How does a protein grip a site where oily groups, exposed backbone and charges lie side by side? Nonpolar side chains favor burial, but any polar group buried with them gives up water and needs a new partner. That is the problem posed by a type II toxin-antitoxin PemK/MazF family toxin from Natronoglycomyces albus, where a strand runs through a short loop into a highly charged helix. The binder is a nanobody, numbered sequentially rather than by an antibody scheme. Every structure and outcome here is computed, and none is measured.

Target sequence: MIRGAVYPIDVGDAKQRGKLLGLVLSLQRDGWSTVTVLPTSTRARESIFRPALEVAGQQTVVMIDQIRTIDTRFVVGEMVDFIVGGDRERVEYALARYLGLPLL

Starting nanobody: QVQLVETGGGLVQAGGSLRLSCAASGRTISTYDIAWFRQAPGTEREFVALIMSDGITAYADSVKGRFVISRDNDKNMAYLQMNSLKSEDTAIYYCGAYPNDIDIRSGGLYHPNYWGQGTQVTVSS

Predicted starting complex, target first:
Amino acid sequence: MIRGAVYPIDVGDAKQRGKLLGLVLSLQRDGWSTVTVLPTSTRARESIFRPALEVAGQQTVVMIDQIRTIDTRFVVGEMVDFIVGGDRERVEYALARYLGLPLL
Amino acid sequence: QVQLVETGGGLVQAGGSLRLSCAASGRTISTYDIAWFRQAPGTEREFVALIMSDGITAYADSVKGRFVISRDNDKNMAYLQMNSLKSEDTAIYYCGAYPNDIDIRSGGLYHPNYWGQGTQVTVSS
């Protein structure tokens, strides 16, 4: 899994259908069994910590406020998109603000 | 307002190598993500490789281990080193650029804000 790429993920929640997309945040490490992701939603509204962008041809929000670390076995398919350019800048800016990290 | 020009295409025997160059002008590419795409006759344009402004790279599965993307910000260039070429690598290769500007929206990986004109690569068997 590559930081900035979007993958289908399965979180194993009986109330979810297991077709959630996740934006990978963690750097790729050999031998690591976990990956940190930002879930996405085509139904949630844009907000300060849910920036809107296009993912796999659909209007989507990235839910920074639902950041989570999952077992890599729950990444259940191939990359469907990659967040680049200004969309990456917006996501990273909102993430830094959400976590209280310095900007730049 | 960046302009991109690809060079380095040509005819090569299977198993051979080529290095494609993407020369940028008008703006420095130090704050751009850069990608290579290709399109064979009768197919959709497909992703080949990406190099982000921070050095993160990604590759299509079909080229992993054979192709290497790189950048030289001082020369305002990006490169695609193509090794162990196969007939299925025959295509027009395009570079694309994505400015790291928070005010510029993107349509995702397949919609760079800027495209070059393309360079033909033909791999003969």

Each candidate is compared with the baseline, the best design up to that point.

## Threonine at 98

Problem: What happens when Y98T trades an aromatic side chain in the nanobody's CDR3 for a small, branched one?

Solution: The replacement is computed to be strongly unfavorable. Y98 rests against the target's V84, whereas the candidate cannot be placed reliably on the target. Threonine probably cannot fill the structural role of tyrosine, though there are no dependable new contacts to confirm this.

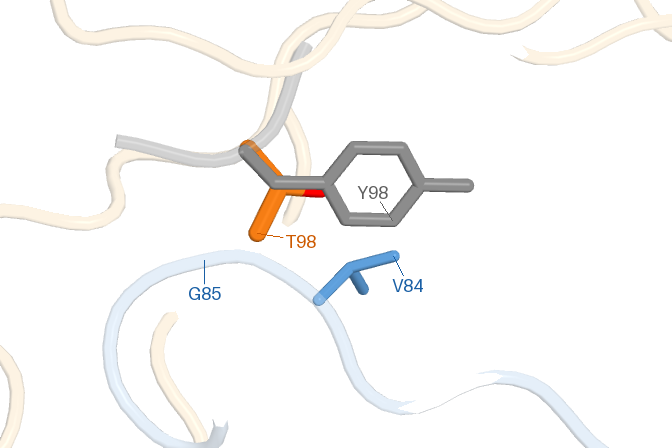
Y98T near the target's V84 and G85, overlaid on the baseline pose, with the old side chain gray, the new one orange and target residues blue. Dashes in these pictures mark polar contacts in a single prediction; the description keeps to bonds found in a majority of the models.

## Leucine at 107

Problem: G107L adds a side chain where CDR3 has none. How does binding respond?

Solution: Predicted binding weakens sharply. G107 only grazes the target's E54, and with leucine the binding arrangement becomes uncertain. Glycine fits tight spaces and allows unusual backbone angles, so the loop may depend on either property.

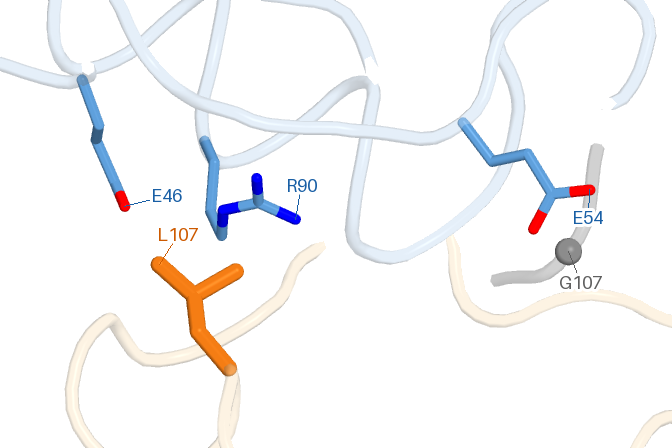
G107L overlaid on the baseline pose, with the target's E46, E54 and R90.

## Proline at 52

Problem: What does M52P, which puts a rigid residue in place of a flexible one, do in CDR2?

Solution: It is predicted to weaken binding greatly. M52 lies against the target's F82 and R88, while the proline candidate has no trustworthy placement. Proline has less reach and no backbone NH, so it may both give up that packing and distort CDR2.

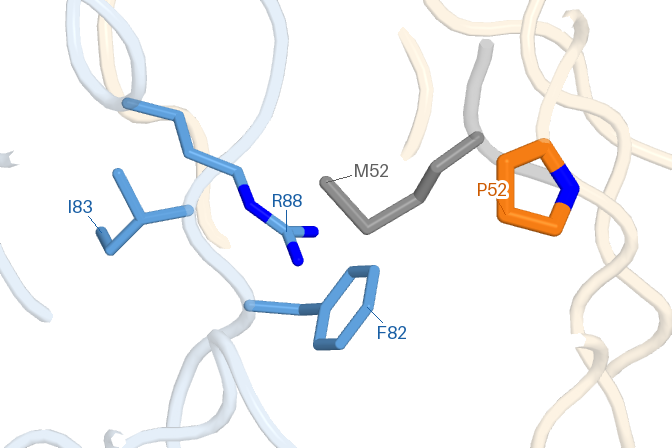
M52P with the target's F82, I83 and R88.

## Glutamate at 101

Problem: D101E keeps a negative charge in CDR3 but extends it by one carbon. Does that matter?

Solution: The change is computed to be unfavorable. Both side chains merely brush the target's G86 and E89, and the binder's D33 even gains contact with the target's V84. These contacts do not explain the loss; aspartate may help shape the binder's own loop.

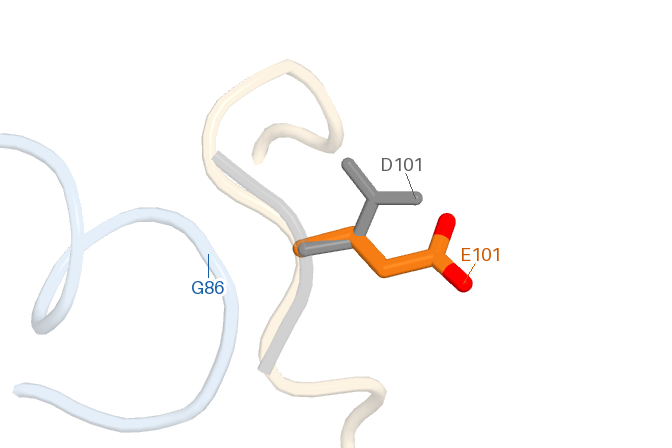
D101E with the target's G86.

## Glutamate at 105

Problem: What follows from reversing a CDR3 charge with R105E?

Solution: Binding is predicted to weaken. R105 sits close to the like-charged R90 of the target, but also packs against it. E105 forms no salt bridge in exchange, or any lasting target contact. The binder's S106 also loses its backbone hydrogen bond to the target's D87, although its S53 gains a bond to the target's R88. Arginine's packing and support of the loop apparently outweigh the repulsion.

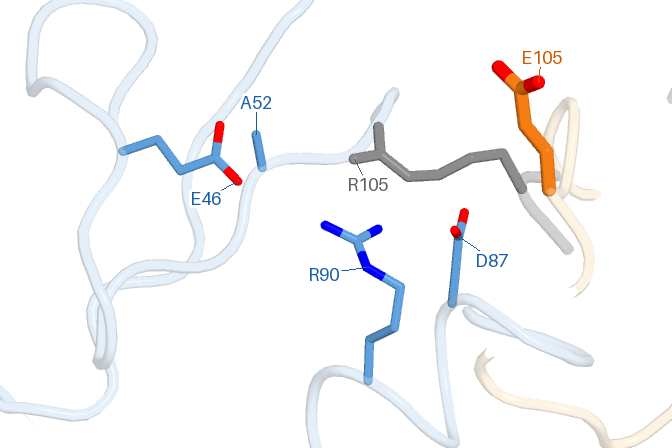
R105E with the target's E46, A52, D87 and R90.

## Phenylalanine at 98

Problem: Y98F keeps the CDR3 ring and removes only its hydroxyl. What is the effect?

Solution: The computed effect is strongly unfavorable. F98 meets the target's V84 just as tyrosine does, so the contacts leave the result unexplained. Since threonine also fares poorly, the position seems to need ring and hydroxyl together, perhaps to organize the binder itself.

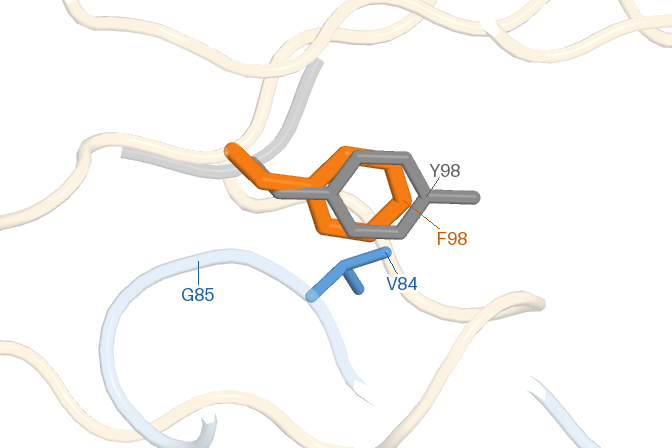
Y98F with the target's V84 and G85.

## Leucine at 101

Problem: How does CDR3 respond when D101L exchanges a charge for a nonpolar branch?

Solution: This replacement is predicted to weaken binding. Leucine, like aspartate, only skims the target's G86 and E89. The binder's N100 gains packing and a backbone hydrogen bond with the target's G85, without offsetting the loss. With glutamate also unfavorable, the likely requirement is aspartate's combination of short length and charge.

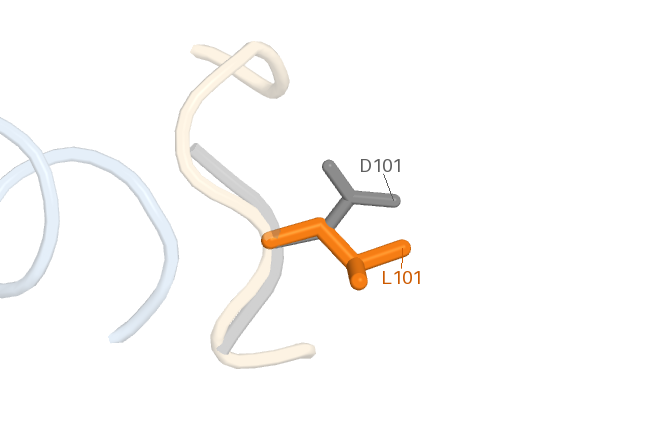
D101L, with no target residue near enough to be drawn.

## Leucine at 52

Problem: M52L swaps an unbranched nonpolar chain in CDR2 for a branched one. Which way does binding move?

Solution: The replacement is predicted to strengthen binding, and this candidate becomes the baseline. L52 keeps both of methionine's partners, the target's F82 and R88. The gain probably comes from fit: leucine has fewer rotatable bonds to restrain against the ring and arginine's carbon chain, yet avoids proline's constraint on the backbone.

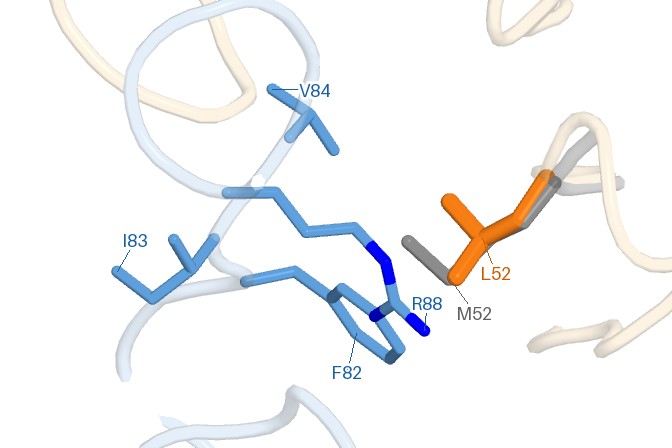
M52L with the target's F82, I83, V84 and R88.

## Phenylalanine at 109

Problem: With L52 in place, what comes of introducing a ring into CDR3 through L109F?

Solution: The result is computed to be highly unfavorable. L109 lies against the target's F82 and uses its backbone to hydrogen-bond with the target's D81. F109 touches both F82 and V84 on the target but loses that bond. The ring may push the backbone out of position, a cost the extra nonpolar contact does not repay.

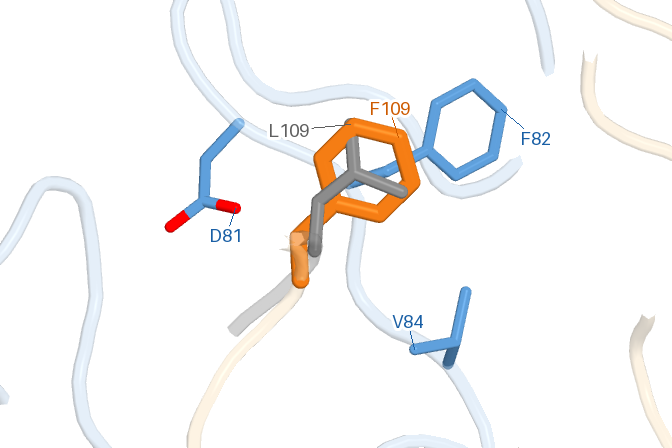
L109F with the target's D81, F82 and V84.

## Leucine at 106

Problem: S106L makes a small polar CDR3 residue larger and nonpolar. How does the candidate fare?

Solution: A large weakening of binding is predicted. S106 nestles against the target's D87 and hydrogen-bonds to it through the backbone. L106 spreads over the target's V84, G85 and D87, but the bond disappears, and the binder's I102 loses contact with the target's Y93. Leucine's bulk probably displaces the loop.

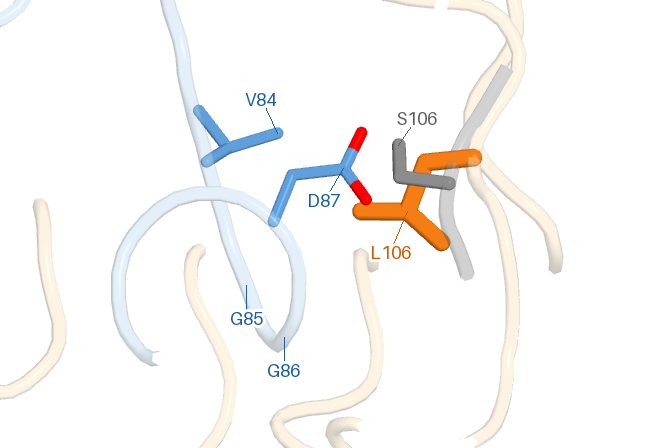
S106L with the target's V84, G85, G86 and D87.

## Phenylalanine at 98, with L52

Problem: What does Y98F do in CDR3 now that the baseline carries L52?

Solution: It is again computed to be unfavorable, though less severely. The ring still contacts the target's V84, and the binder's S53 gains a hydrogen bond to the target's R88. The contacts still offer no cause, but a loss in both backgrounds supports a role for the hydroxyl.

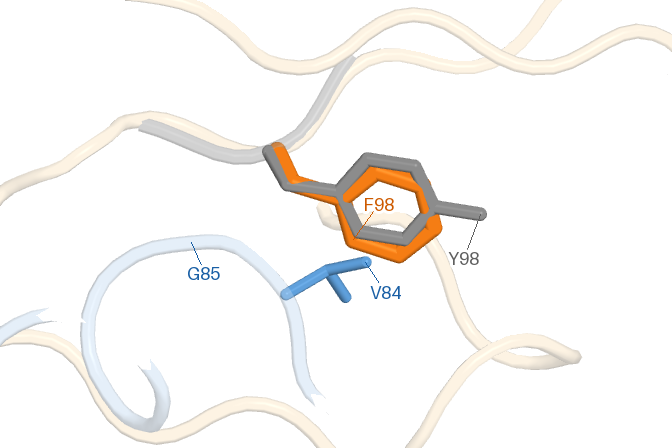
Y98F with the target's V84 and G85.

## Leucine at 58

Problem: A58L enlarges a small nonpolar side chain in CDR2. What does the added volume do?

Solution: It is computed to be favorable, and the baseline now carries M52L/A58L. Alanine reaches only the target's F82, whereas leucine also reaches the target's M79. In addition, the binder's L109 gains a hydrogen bond between its backbone and that of the target's F82. Leucine plausibly covers more nonpolar surface and helps seat the binder against the strand.

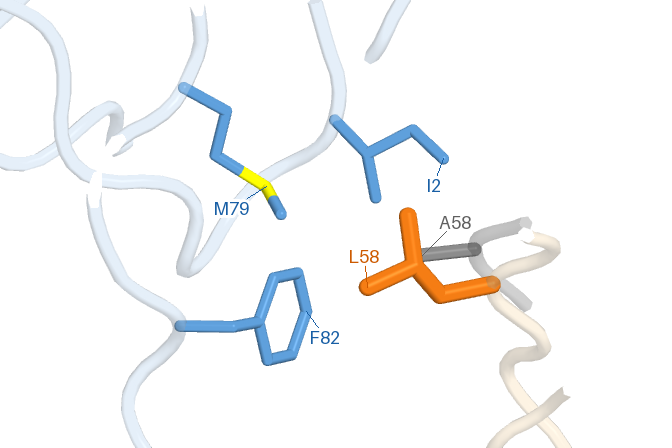
A58L with the target's I2, M79 and F82.

## Valine at 104

Problem: I104V trims one carbon from a CDR3 side chain. What changes?

Solution: Predicted binding is essentially unchanged, so the baseline stays. Either residue makes only glancing contact with the target's G86, D87 and R90. Nearby, the binder's S106 trades packing against the target's D87 for another hydrogen bond to it. The missing carbon seems to contribute little.

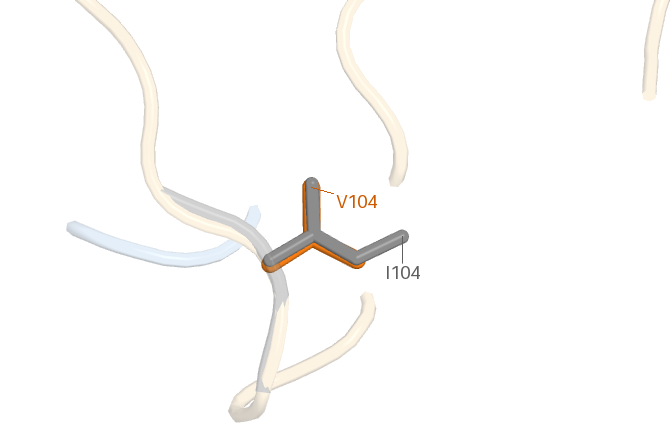
I104V, with no target residue near enough to be drawn.

## Proline at 102

Problem: What happens when I102P restricts the CDR3 backbone?

Solution: The replacement is computed to be roughly neutral and is not carried forward. I102 lies across the target's E89, R90 and Y93, while proline retains only R90. Either the lost contacts matter little, or a stiffer loop compensates for them.

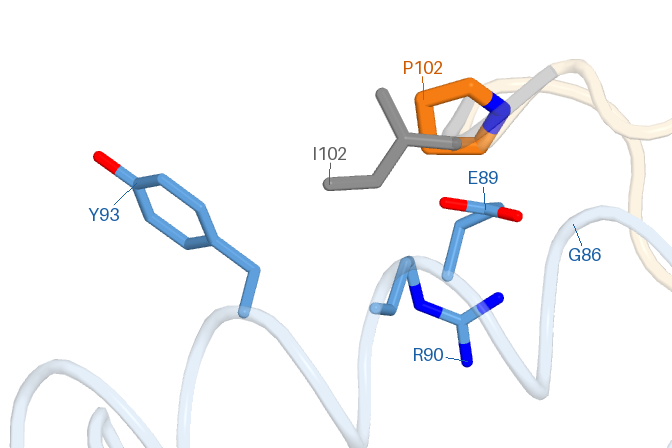
I102P with the target's G86, E89, R90 and Y93.

## Tyrosine at 99

Problem: P99Y replaces a CDR3 proline with a large aromatic residue. What is the consequence?

Solution: Binding is predicted to weaken considerably. The backbone hydrogen bond to the target's G86 survives, but other contacts shift. The binder's N100 leaves the target's E89 to pack and hydrogen-bond with G85, and the binder's L109 loses its backbone bond to the target's F82. Proline probably holds CDR3 in a shape that supports these surrounding contacts.

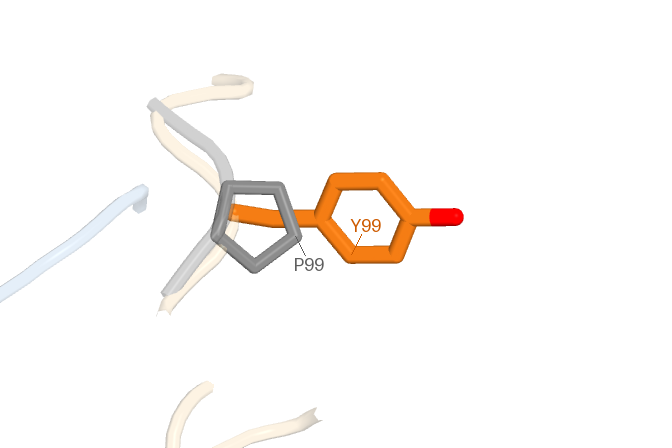
P99Y, with no target residue near enough to be drawn.

## Threonine at 100

Problem: How does N100T, an exchange of small polar residues in CDR3, affect the complex?

Solution: It makes little computed difference, and the baseline keeps asparagine. N100 rests against the target's E89, whereas threonine only brushes G85, G86 and E89 there. The binder's S106 again exchanges packing for a hydrogen bond with the target's D87. Close contact from position 100 appears dispensable.

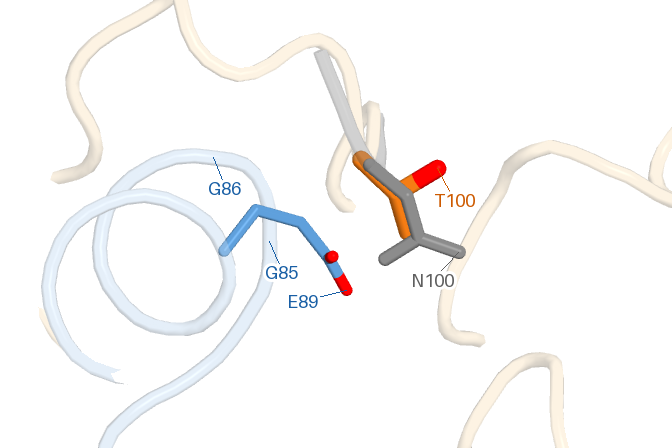
N100T with the target's G85, G86 and E89.

## Threonine at 106

Problem: S106T keeps a CDR3 hydroxyl and adds a methyl group. What results?

Solution: Binding is predicted to stay about the same, so serine remains. T106 preserves the packing and backbone bond with the target's D87, adds another hydrogen bond to it, and reaches the target's V84. The additions bring no clear gain, but the contrast with leucine suggests that preserving the backbone bond is what counts.

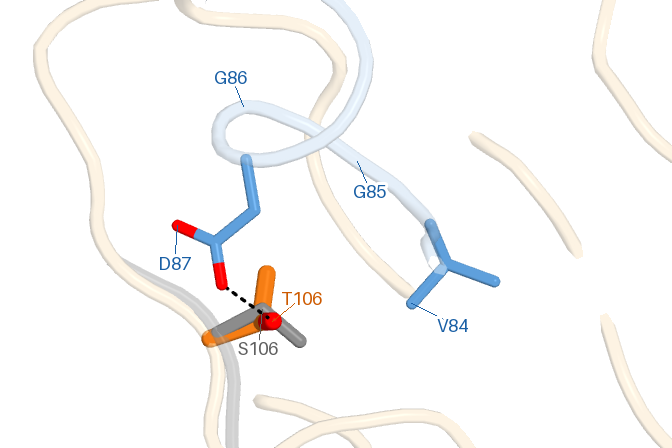
S106T with the target's V84, G85, G86 and D87.

## Aspartate at 58

Problem: L58D puts a carboxylate on a similarly branched side chain in CDR2. How does binding respond?

Solution: The replacement is computed to be strongly unfavorable, and the baseline stands. L58 covers the target's M79 and F82; with aspartate, no convincing binding arrangement emerges. A charge against these nonpolar groups would likely lose its water without finding a partner.

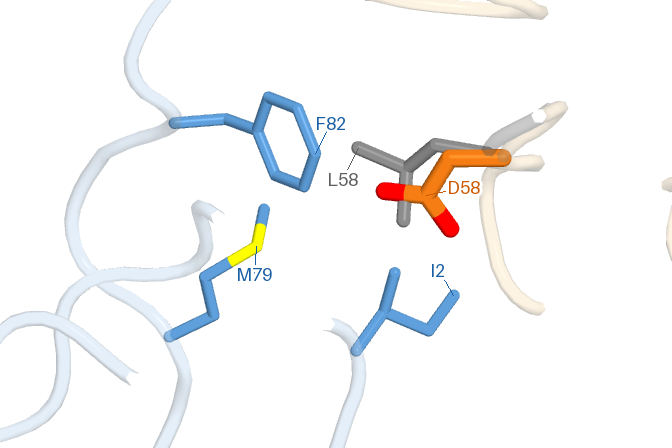
L58D overlaid on the baseline pose, with the target's I2, M79 and F82.

## What the target asks of a binder

The best design carries M52L/A58L. It has a confidently modelled interface and is predicted to bind much more strongly than the starting nanobody.

Final sequence: QVQLVETGGGLVQAGGSLRLSCAASGRTISTYDIAWFRQAPGTEREFVALILSDGITLYADSVKGRFVISRDNDKNMAYLQMNSLKSEDTAIYYCGAYPNDIDIRSGGLYHPNYWGQGTQVTVSS

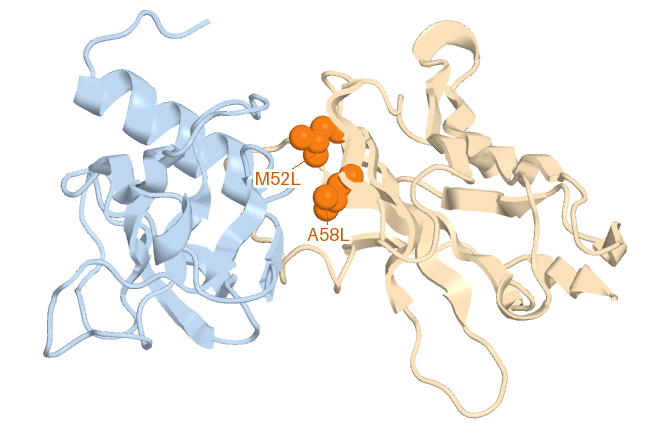
The whole final complex, with the target pale blue, the binder pale orange and the side chains that differ from the start as orange spheres.

The predictions favor nonpolar cover around the target's F82, supplied by the binder's L50, L52, L58 and L109. Leucine is the preferred residue among those tried at 52 and 58, where it also meets the target's R88 and M79, respectively. Beside this patch, the binder's Y98 lies against the target's V84 and appears to need its hydroxyl as well as its ring.

They also favor preserving hydrogen bonds that involve backbone: from the binder's D33 to the target's G85, P99 to G86, S106 to D87, and L109 to D81 and F82. That seems to require a particular CDR3 shape, with P99, D101, R105 and G107 retained and a small hydroxyl-bearing residue at 106. Binder positions 100, 102 and 104 tolerate the replacements tried.

In the binder, the predictions argue against proline at 52, a negative charge at 58 or 105, and added bulk at 99, 107 or 109, or beyond threonine's size at 106. Extra contact with this target appears to help only when the backbone hydrogen bonds stay in place.